Substitutions in an antibody Fv modelled against Brugia Bm3989

The starting design is an antibody Fv that sits across a loop and a neighbouring helix of Bm3989, a protein from Brugia. The target sequence may cover just one domain. Predictions, not measurements, supply every structure and outcome described here.

Target: MTLYAIQKSSTSINLGITTKHICAICGDRASGKHYGVYSCEGCKGFFKRTVRKDLIYLCRENRNCIIDKRQRNRCQYCRYHKCQSMGMKREGHFL

Starting design: VH: QVQLQQWGAGLLKPSETLSLTCGVYGESLSKHAWSWVRQPPGKRLEWIGEINSRGNPLYHPSLKSRVTISLDMSKNQFSLNLTSVTAADTAVYFCARIDGRRLDGLDPWGQGTLVTVSS VL: DIQMTQSPSFVSASVGDRVTITCRASQGISNALAWYQQKPGKAPKLVIYAASSLASGVPSRFSGSGSGTEFTLTISSLQPEDFATYYCQHLFIGGSFGQGTKLEIK

Here is the predicted structure of the unmutated complex.
């Protein structure tokens, strides 16, 4: 749960990204602050779908699966757990 | 065979902080997730929260602003702090192991600690 | 949030009777359901996990069934030590409990 980059330069690679932040959930490149947490588009969409559709998940292991950019899809339970633990909130609004 | 034993102060005044510790014997904390559950007198069991072996907690929304669950890996213990208690927090508090191989059934449980918040 | 509703709230029965207790979830939970036995002044004890699997050390007169939203706990021939309160719990994040079913001697 390390925030690696507080980027002061507005210059980025020609991908339209002006600030470098790390997804607090999986460590991928964050696209911004979503549901109160710097997160990538993948974790943003995952959390949105989960709360909007009231999805429920089970962990087939011990609730401690590694959630990184390579393995974030291997356990939806642990991914959602980490979304919540890192502070993602539905709290009446993302809109 | 895993045993959980809990301790902490059982009589509190309003606004104090409830602090309980659960010692885990016979198994490392790193193998499972761990939970606190409470039972107000004459009422149903209420999940308070849990913490996984990576130190990531989750809490019941109604308690989230007041509750902290923590691991101490060096002592093989986990703890519950609940701040700003009121009479509504009077309950028996239990620690328990979440056994993922049993689809997260709670087994074993600590012996329970009655916490009474005086008027 | 998944709400767990038990019925009946209270059972009066005799030693040797067959007793069935039900638990209903407000949405489908597959087989992610546990049953606990609690005696006064004691911690709950896991009886059934995964809806139908018997926990270690629990007598075979206990059985669980169901999937989805409807679940039952059955005690085929009550013994004196079976008089207790029984709780169901779903096993997802935030695992809430049913309100309990008190089983007492007639």
């Amino acid at each position: 749960m390390t925030l690696y980059a507080i980027q002061k330069s507005s210059t980025s690679i020609n991908l339209g990204i002006t600030t470098k932040h790390i997804c607090a959930i999986c460590g991928d490149r964050a696209s911004g602050k979503h549901y109160g947490v710097y997160s990538c588009e993948g974790c943003k969409g995952f959390f949105k779908r989960t709360v909007r559709k009231d999805l429920i998940y089970l962990c087939r292991e011990n609730r401690n699966c590694i959630i990184d950019k390579r393995q974030r899809n291997r356990c939806q339970y642990c991914r959602y757990h980490k979304c919540q633990s890192m502070g993602m909130k539905r709290e009446g609004h993302f809109l | 065979q895993v045993q959980l034993q809990q301790w902490g102060a059982g009589l509190l005044k309003p606004s104090e902080t409830l602090s309980l510790t659960c010692g885990v014997y016979g198994e490392s904390l790193s193998k499972h997730a761990w939970s606190w559950v409470r039972q107000p007198p004459g009422k149903r069991l209420e999940w308070i929260g849990e913490i996984n072996s990576r130190g990531n907690p989750l809490y019941h929304p109604s308690l989230k602003s007041r509750v902290t669950i923590s691991l101490d890996m060096s002592k093989n213990q986990f703890s519950l702090n609940l701040t700003s208690v009121t009479a509504a927090d009077t309950a028996v508090y239990f620690c328990a192991r979440i056994d993922g191989r049993r689809l997260d059934g709670l087994d074993p449980w600590g012996q329970g600690t009655l916490v009474t918040v005086s008027s | 949030d998944i709400q767990m509703t038990q019925s009946p709230s209270f059972v009066s029965a005799s030693v040797g009777d067959r007793v069935t207790i039900t638990c209903r979830a407000s949405q489908g939970i597959s087989n992610a359901l546990a049953w606990y036995q609690q005696k006064p002044g004691k911690a709950p004890k896991l009886v059934i996990y995964a809806a139908s699997s018997l926990a270690s050390g629990v007598p075979s007169r206990f059985s669980g069934s169901g999937s989805g939203t409807e679940f039952t706990l059955t005690i085929s021939s009550l013994q004196p030590e079976d008089f207790a309160t029984y709780y169901c719990q779903h096993l997802f994040i935030g695992g809430s409990f049913g309100q309990g079913t008190k089983l007492e001697i007639k």

Numbering runs sequentially along each chain rather than following an antibody scheme. In the target loop, Arg63 forms salt bridges with heavy-chain Glu50 and Asp104, while Ile56, Tyr57 and Leu58 lie against light-chain Phe92. Light-chain Ile93 and the heavy-chain CDR-H2 loop meet the helix between target Tyr77 and Ser85. Each round is compared with the parent, meaning the best design so far.

Round 1 makes heavy-chain E50S, which is predicted to be far worse than the parent. Glu50 pairs with target Arg63 and hydrogen-bonds to target Tyr77, whereas the serine variant cannot be placed reliably on the target. Serine is short and neutral, so it probably lacks both the reach and the charge for that job. Glu50 stays.

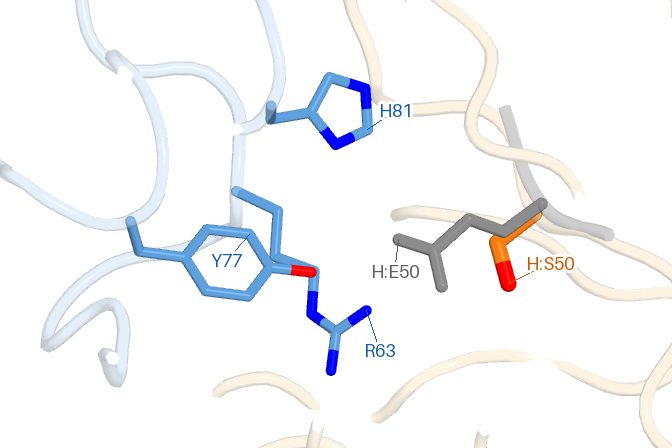
Heavy-chain E50S overlaid on the parent's pose, with the old side chain gray, the new one orange, and target Arg63, Tyr77 and His81 blue. Throughout, dashed lines are the polar contacts of just the one model drawn; a bond that most other predictions lack is treated as absent in the text.

If heavy-chain K31R and light-chain N31D are made, as in round 2, the Fv is expected to bind far more weakly. In the parent, heavy-chain Lys31 only grazes target Asn62, and light-chain Asn31 has no consistent partner. The variant has no dependable binding pose, which those slight contacts do not explain. Neither substitution can be singled out, and both are dropped.

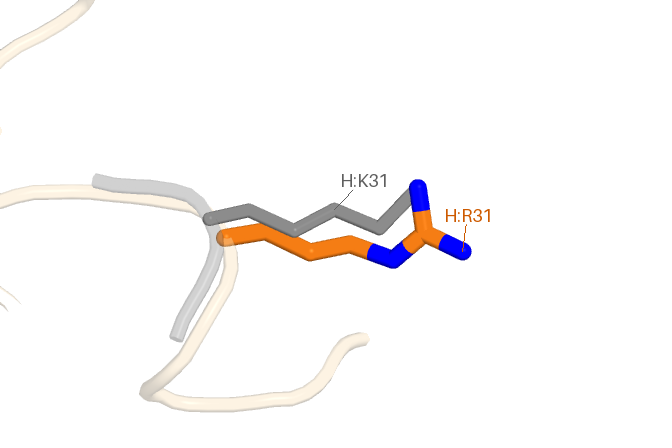
Heavy-chain K31R overlaid on the parent's pose, with no target residue near enough to draw.

With heavy-chain H32R and N56L in round 3, predicted affinity increases. Position 32 just brushes target Asn62 as either histidine or arginine. In CDR-H2, Asn56 hardly reaches target His81 and Ser85, but leucine settles against Lys82 and Ser85. A nonpolar side chain plausibly suits the hydrocarbon stretch of that lysine. Heavy-chain Arg102 also gains contact with target Arg60. The credit cannot be divided, and the pair goes into the new parent.

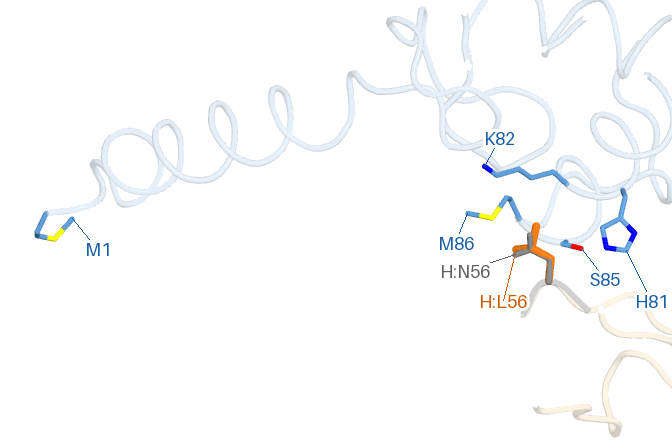
Heavy-chain N56L beside target Met1, His81, Lys82, Ser85 and Met86.

Round 4 makes heavy-chain L103P, which is predicted to bind better than the parent. Leu103 rests on target Leu58, and proline gives up most of that contact. However, neighbouring Arg102 gains a salt bridge to target Glu61 and a hydrogen bond to the Arg60 backbone, and heavy-chain Glu50 now touches target His81. Proline restricts the backbone, so it may hold CDR-H3 in a shape that presents Arg102 well. It is carried forward.

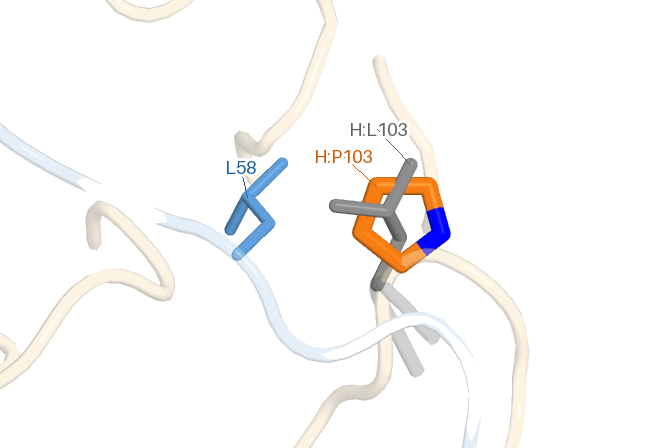
Heavy-chain L103P next to target Leu58.

If round 5's heavy-chain E50Q and L58Y are made, modelled binding is far worse. The parent's Glu50 engages target Arg63, Tyr77 and His81, and its heavy-chain Leu58 lies against target Gln84. The variant finds no trustworthy pose. Glutamine keeps the length of glutamate without its charge, which suggests that the salt bridge matters, although the bulky tyrosine could also be responsible. The parent is unchanged.

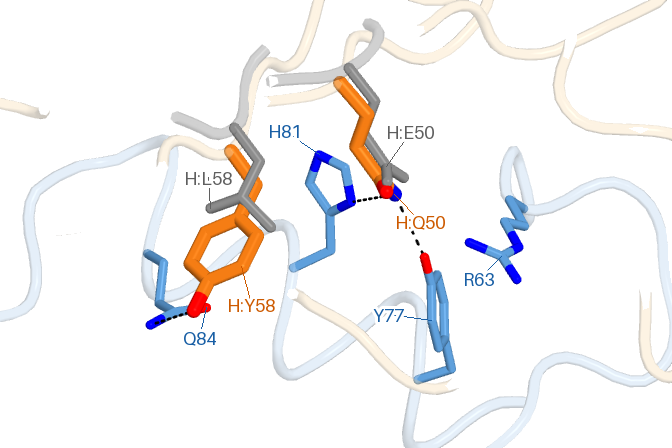
Heavy-chain E50Q and L58Y with target Arg63, Tyr77, His81 and Gln84.

With heavy-chain A33T and light-chain I29Y in round 6, predicted affinity falls steeply. Ala33 fits against target Arg63, but threonine only skims it. Ile29, in CDR-L1, is at the edge of target Ile56, while tyrosine reaches Asp54 and Arg90 instead. The pose shifts, and heavy-chain Glu50 trades its hydrogen bond to target Tyr77 for one to His81. Either larger side chain might be pushing the Fv out of position, and neither is kept.

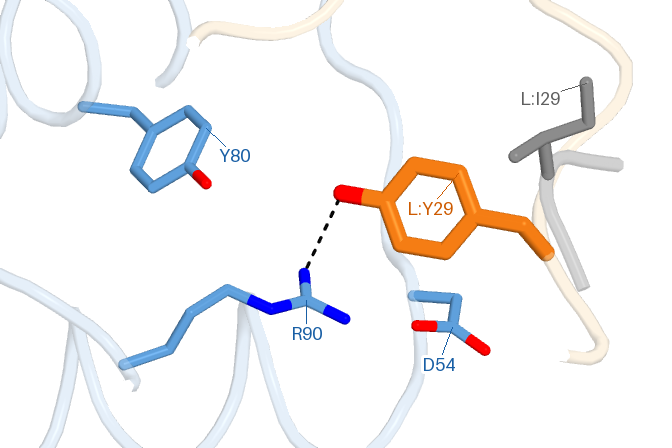
Light-chain I29Y with target Asp54, Tyr80 and Arg90, the parent overlaid on the variant's pose.

Round 7 makes light-chain G94Y, which is predicted to be about equivalent to the parent. Gly94, in CDR-L3, has no stable contact, whereas tyrosine hydrogen-bonds to target Gln84. Heavy-chain Asn52 and Pro57 pick up contacts with target Asn64 and His81, respectively, but the light-chain Leu91 backbone loses its hydrogen bond to target Arg63. The gains and the loss may cancel, and the parent keeps glycine.

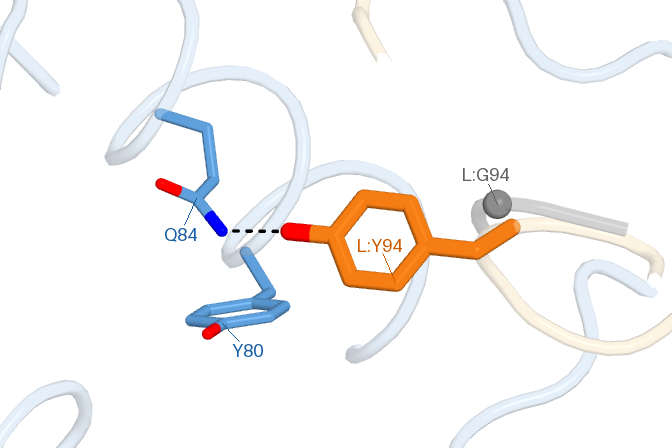
Light-chain G94Y near target Tyr80 and Gln84.

If heavy-chain E50V and light-chain Q27M are made in round 8, the Fv is expected to bind far worse. Gln27 leans on target Ile56 in the parent, and Glu50 holds Arg63 and Tyr77. No convincing pose emerges for the variant. Valine offers neither a charge nor a side-chain hydrogen bond, making it the likelier cause given round 1, though methionine is not tested alone. Both are discarded.

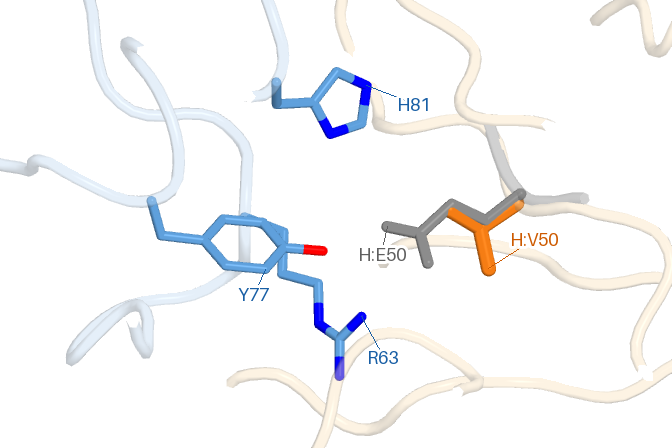
Heavy-chain E50V overlaid on the parent's pose, with target Arg63, Tyr77 and His81.

With light-chain L91A and F92W in round 9, predicted affinity decreases. Tryptophan covers the same target residues as phenylalanine: Ile56, Tyr57 and Leu58. Alanine lacks the backbone hydrogen bond that Leu91 makes to target Arg63, and only brushes Leu58, Arg63 and Tyr77. Leucine's bulk may help position CDR-L3, or the larger ring may fit less comfortably. The parent stands.

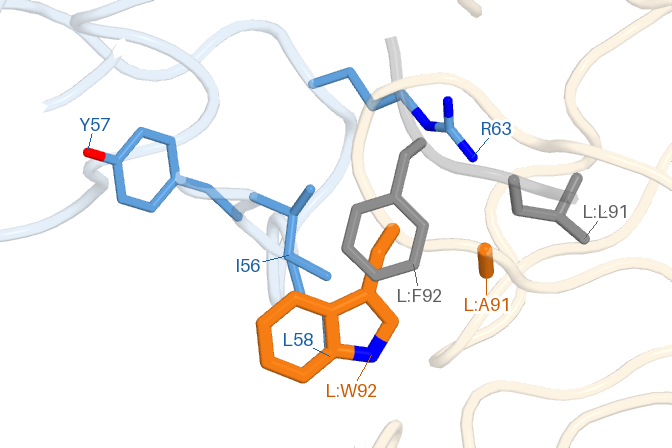
Light-chain F92W and L91A with target Ile56, Tyr57, Leu58 and Arg63.

Round 10 makes heavy-chain L58M and D104G, together predicted to improve on the parent. Leucine contacts target Gln84, while the longer, more flexible methionine lies along Tyr77 and His81. Glycine gives up the Asp104 salt bridge to target Arg63, but its backbone hydrogen-bonds to that arginine and to the Glu61 backbone. Its flexibility may let CDR-H3 draw closer. CDR-H2 also rearranges its contacts, losing a hydrogen bond to the target Arg63 backbone and gaining one to that of Cys65. Both substitutions are kept, with their separate effects unknown.

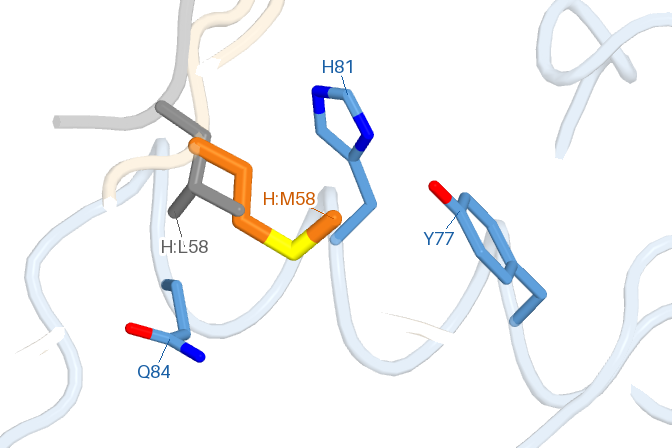
Heavy-chain L58M with target Tyr77, His81 and Gln84.

If light-chain G94Y is made on this parent, in round 11, the Fv is predicted to bind better. Tyrosine again supplies a hydrogen bond to target Gln84 where glycine offers nothing steady. Heavy-chain Ile98 gains contact with target Asn62 as Gly100 loses its hydrogen bond there, and light-chain Ile93 shifts its packing from target Tyr57 to Ile56. The parent differs from round 7's only at heavy-chain positions 58 and 104, so the tyrosine's value seems to depend on that background. It joins the parent.

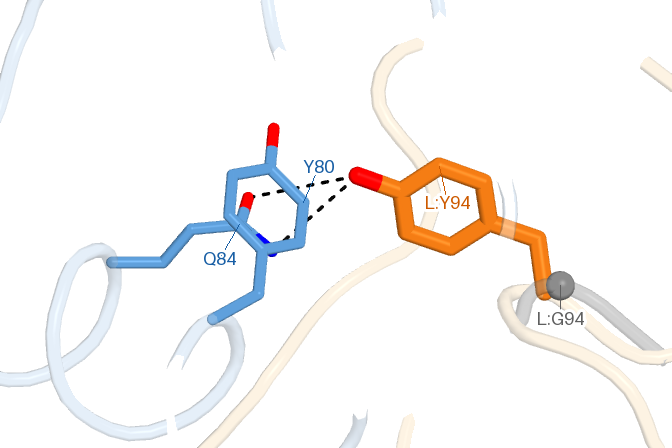
Light-chain G94Y alongside target Tyr80 and Gln84.

With heavy-chain N52G and D99G in round 12, predicted affinity drops sharply. Asn52 sits against target Asn64, which glycine scarcely reaches. Asp99 hydrogen-bonds through its backbone to target Asn62, and Gly99 makes no lasting contact. Heavy-chain Ile98 and Arg101 also let go of Asn62, and Pro103 leaves target Arg60. The added glycines may loosen the loops too much, though either could dominate. Neither is retained.

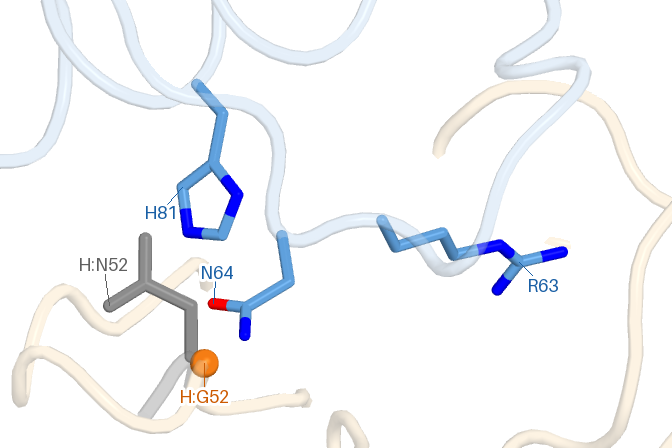
Heavy-chain N52G with target Arg63, Asn64 and His81.

Round 13 makes light-chain Q27I, which is predicted to bind about as well as the parent. Glutamine and isoleucine both make only glancing contact with target Ile56, so this CDR-L1 position is probably too peripheral for extra hydrophobicity to pay. Gln27 stays.

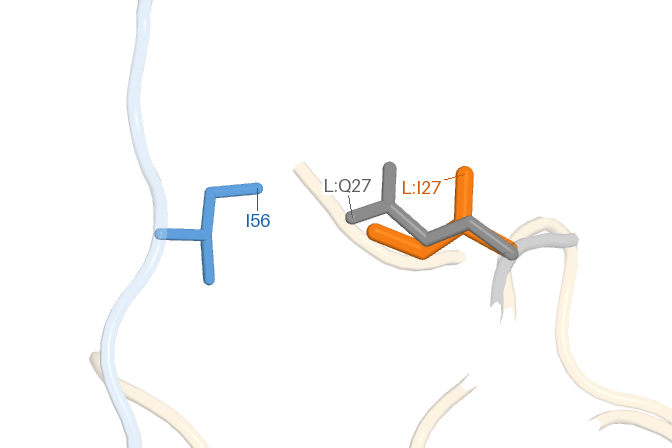
Light-chain Q27I near target Ile56.

If heavy-chain L56Y is made in round 14, computed binding is worse. Both residues keep a backbone hydrogen bond to target His81 and lie against Lys82, but tyrosine exchanges contact with Ser85 for Met86. This spot on the helix appears to suit a compact aliphatic side chain better than a long aromatic one. Leucine remains.

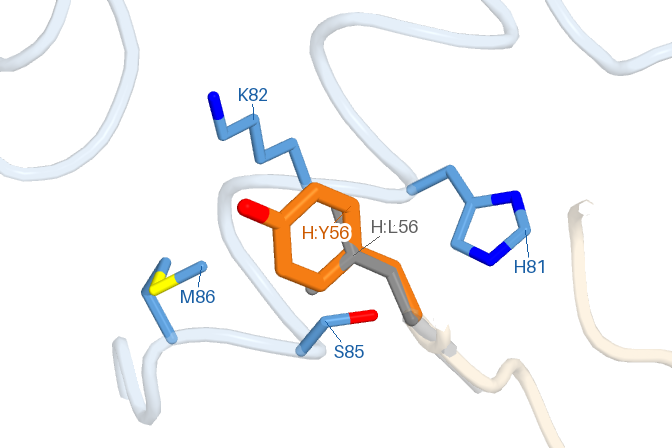
Heavy-chain L56Y with target His81, Lys82, Ser85 and Met86.

With heavy-chain K31L and light-chain I93V in round 15, predicted affinity stays about the same. Position 31 only grazes target Asn64 either way. Valine preserves isoleucine's backbone hydrogen bond with target Tyr57 and its contact with Tyr77 and Tyr80, while packing against Tyr57 in place of Ile56. Light-chain Tyr94 adds a hydrogen bond to target Tyr80, among other small gains. The similar branched side chains seem to do similar work, and the pair is not adopted.

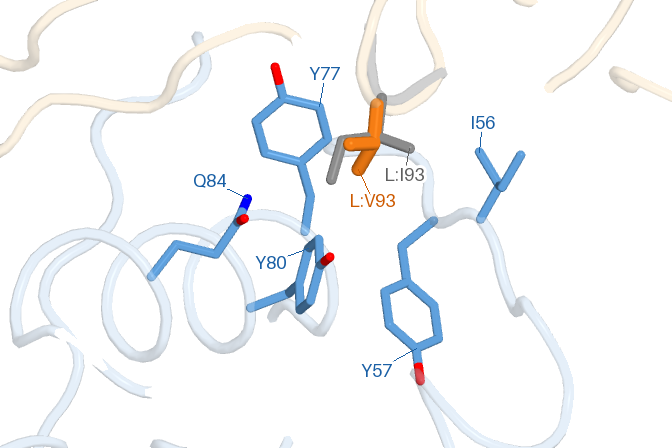
Light-chain I93V with target Ile56, Tyr57, Tyr77, Tyr80 and Gln84.

The best design overall comes from round 11 and carries heavy-chain H32R, N56L, L58M, L103P and D104G plus light-chain G94Y. It is predicted to bind far better than the starting design, with a confidently modelled interface.

Final design: VH: QVQLQQWGAGLLKPSETLSLTCGVYGESLSKRAWSWVRQPPGKRLEWIGEINSRGLPMYHPSLKSRVTISLDMSKNQFSLNLTSVTAADTAVYFCARIDGRRPGGLDPWGQGTLVTVSS VL: DIQMTQSPSFVSASVGDRVTITCRASQGISNALAWYQQKPGKAPKLVIYAASSLASGVPSRFSGSGSGTEFTLTISSLQPEDFATYYCQHLFIYGSFGQGTKLEIK

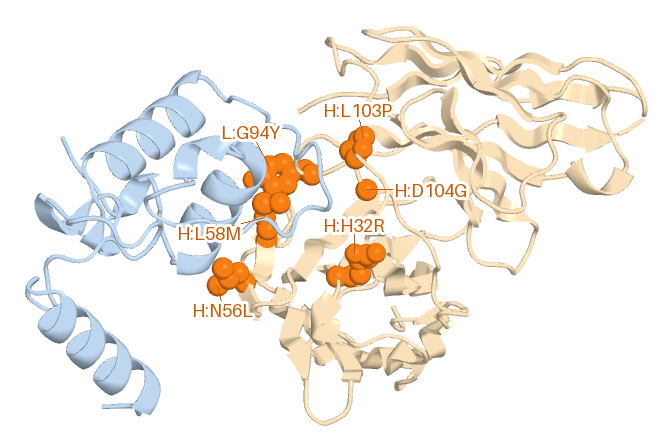
The final complex, with the target pale blue, the Fv pale orange and side chains that differ from the start shown as orange spheres.

For this target, the predictions favor glutamate at heavy-chain position 50, facing target Arg63 and Tyr77. Along the target's Arg60 to Asn64 stretch, they favor a CDR-H3 that offers backbone hydrogen bonds, with Pro103 and Gly104 beside an Arg102 that pairs with target Glu61. Against the helix, the preferred design has nonpolar leucine and methionine at heavy-chain 56 and 58, and, in that background, light-chain Tyr94 reaching target Gln84. Aromatic light-chain Phe92 and a branched aliphatic residue at 93 cover the hydrophobic surface around target Ile56, Leu58, Tyr77 and Tyr80.

The predictions argue most directly against replacing heavy-chain Glu50 or putting tyrosine at heavy-chain 56. On the evidence of paired substitutions only, they also disfavor enlarging heavy-chain Ala33 with light-chain Ile29, trimming heavy-chain Asn52 and Asp99 to glycine, combining light-chain L91A with F92W, and combining heavy-chain K31R with light-chain N31D.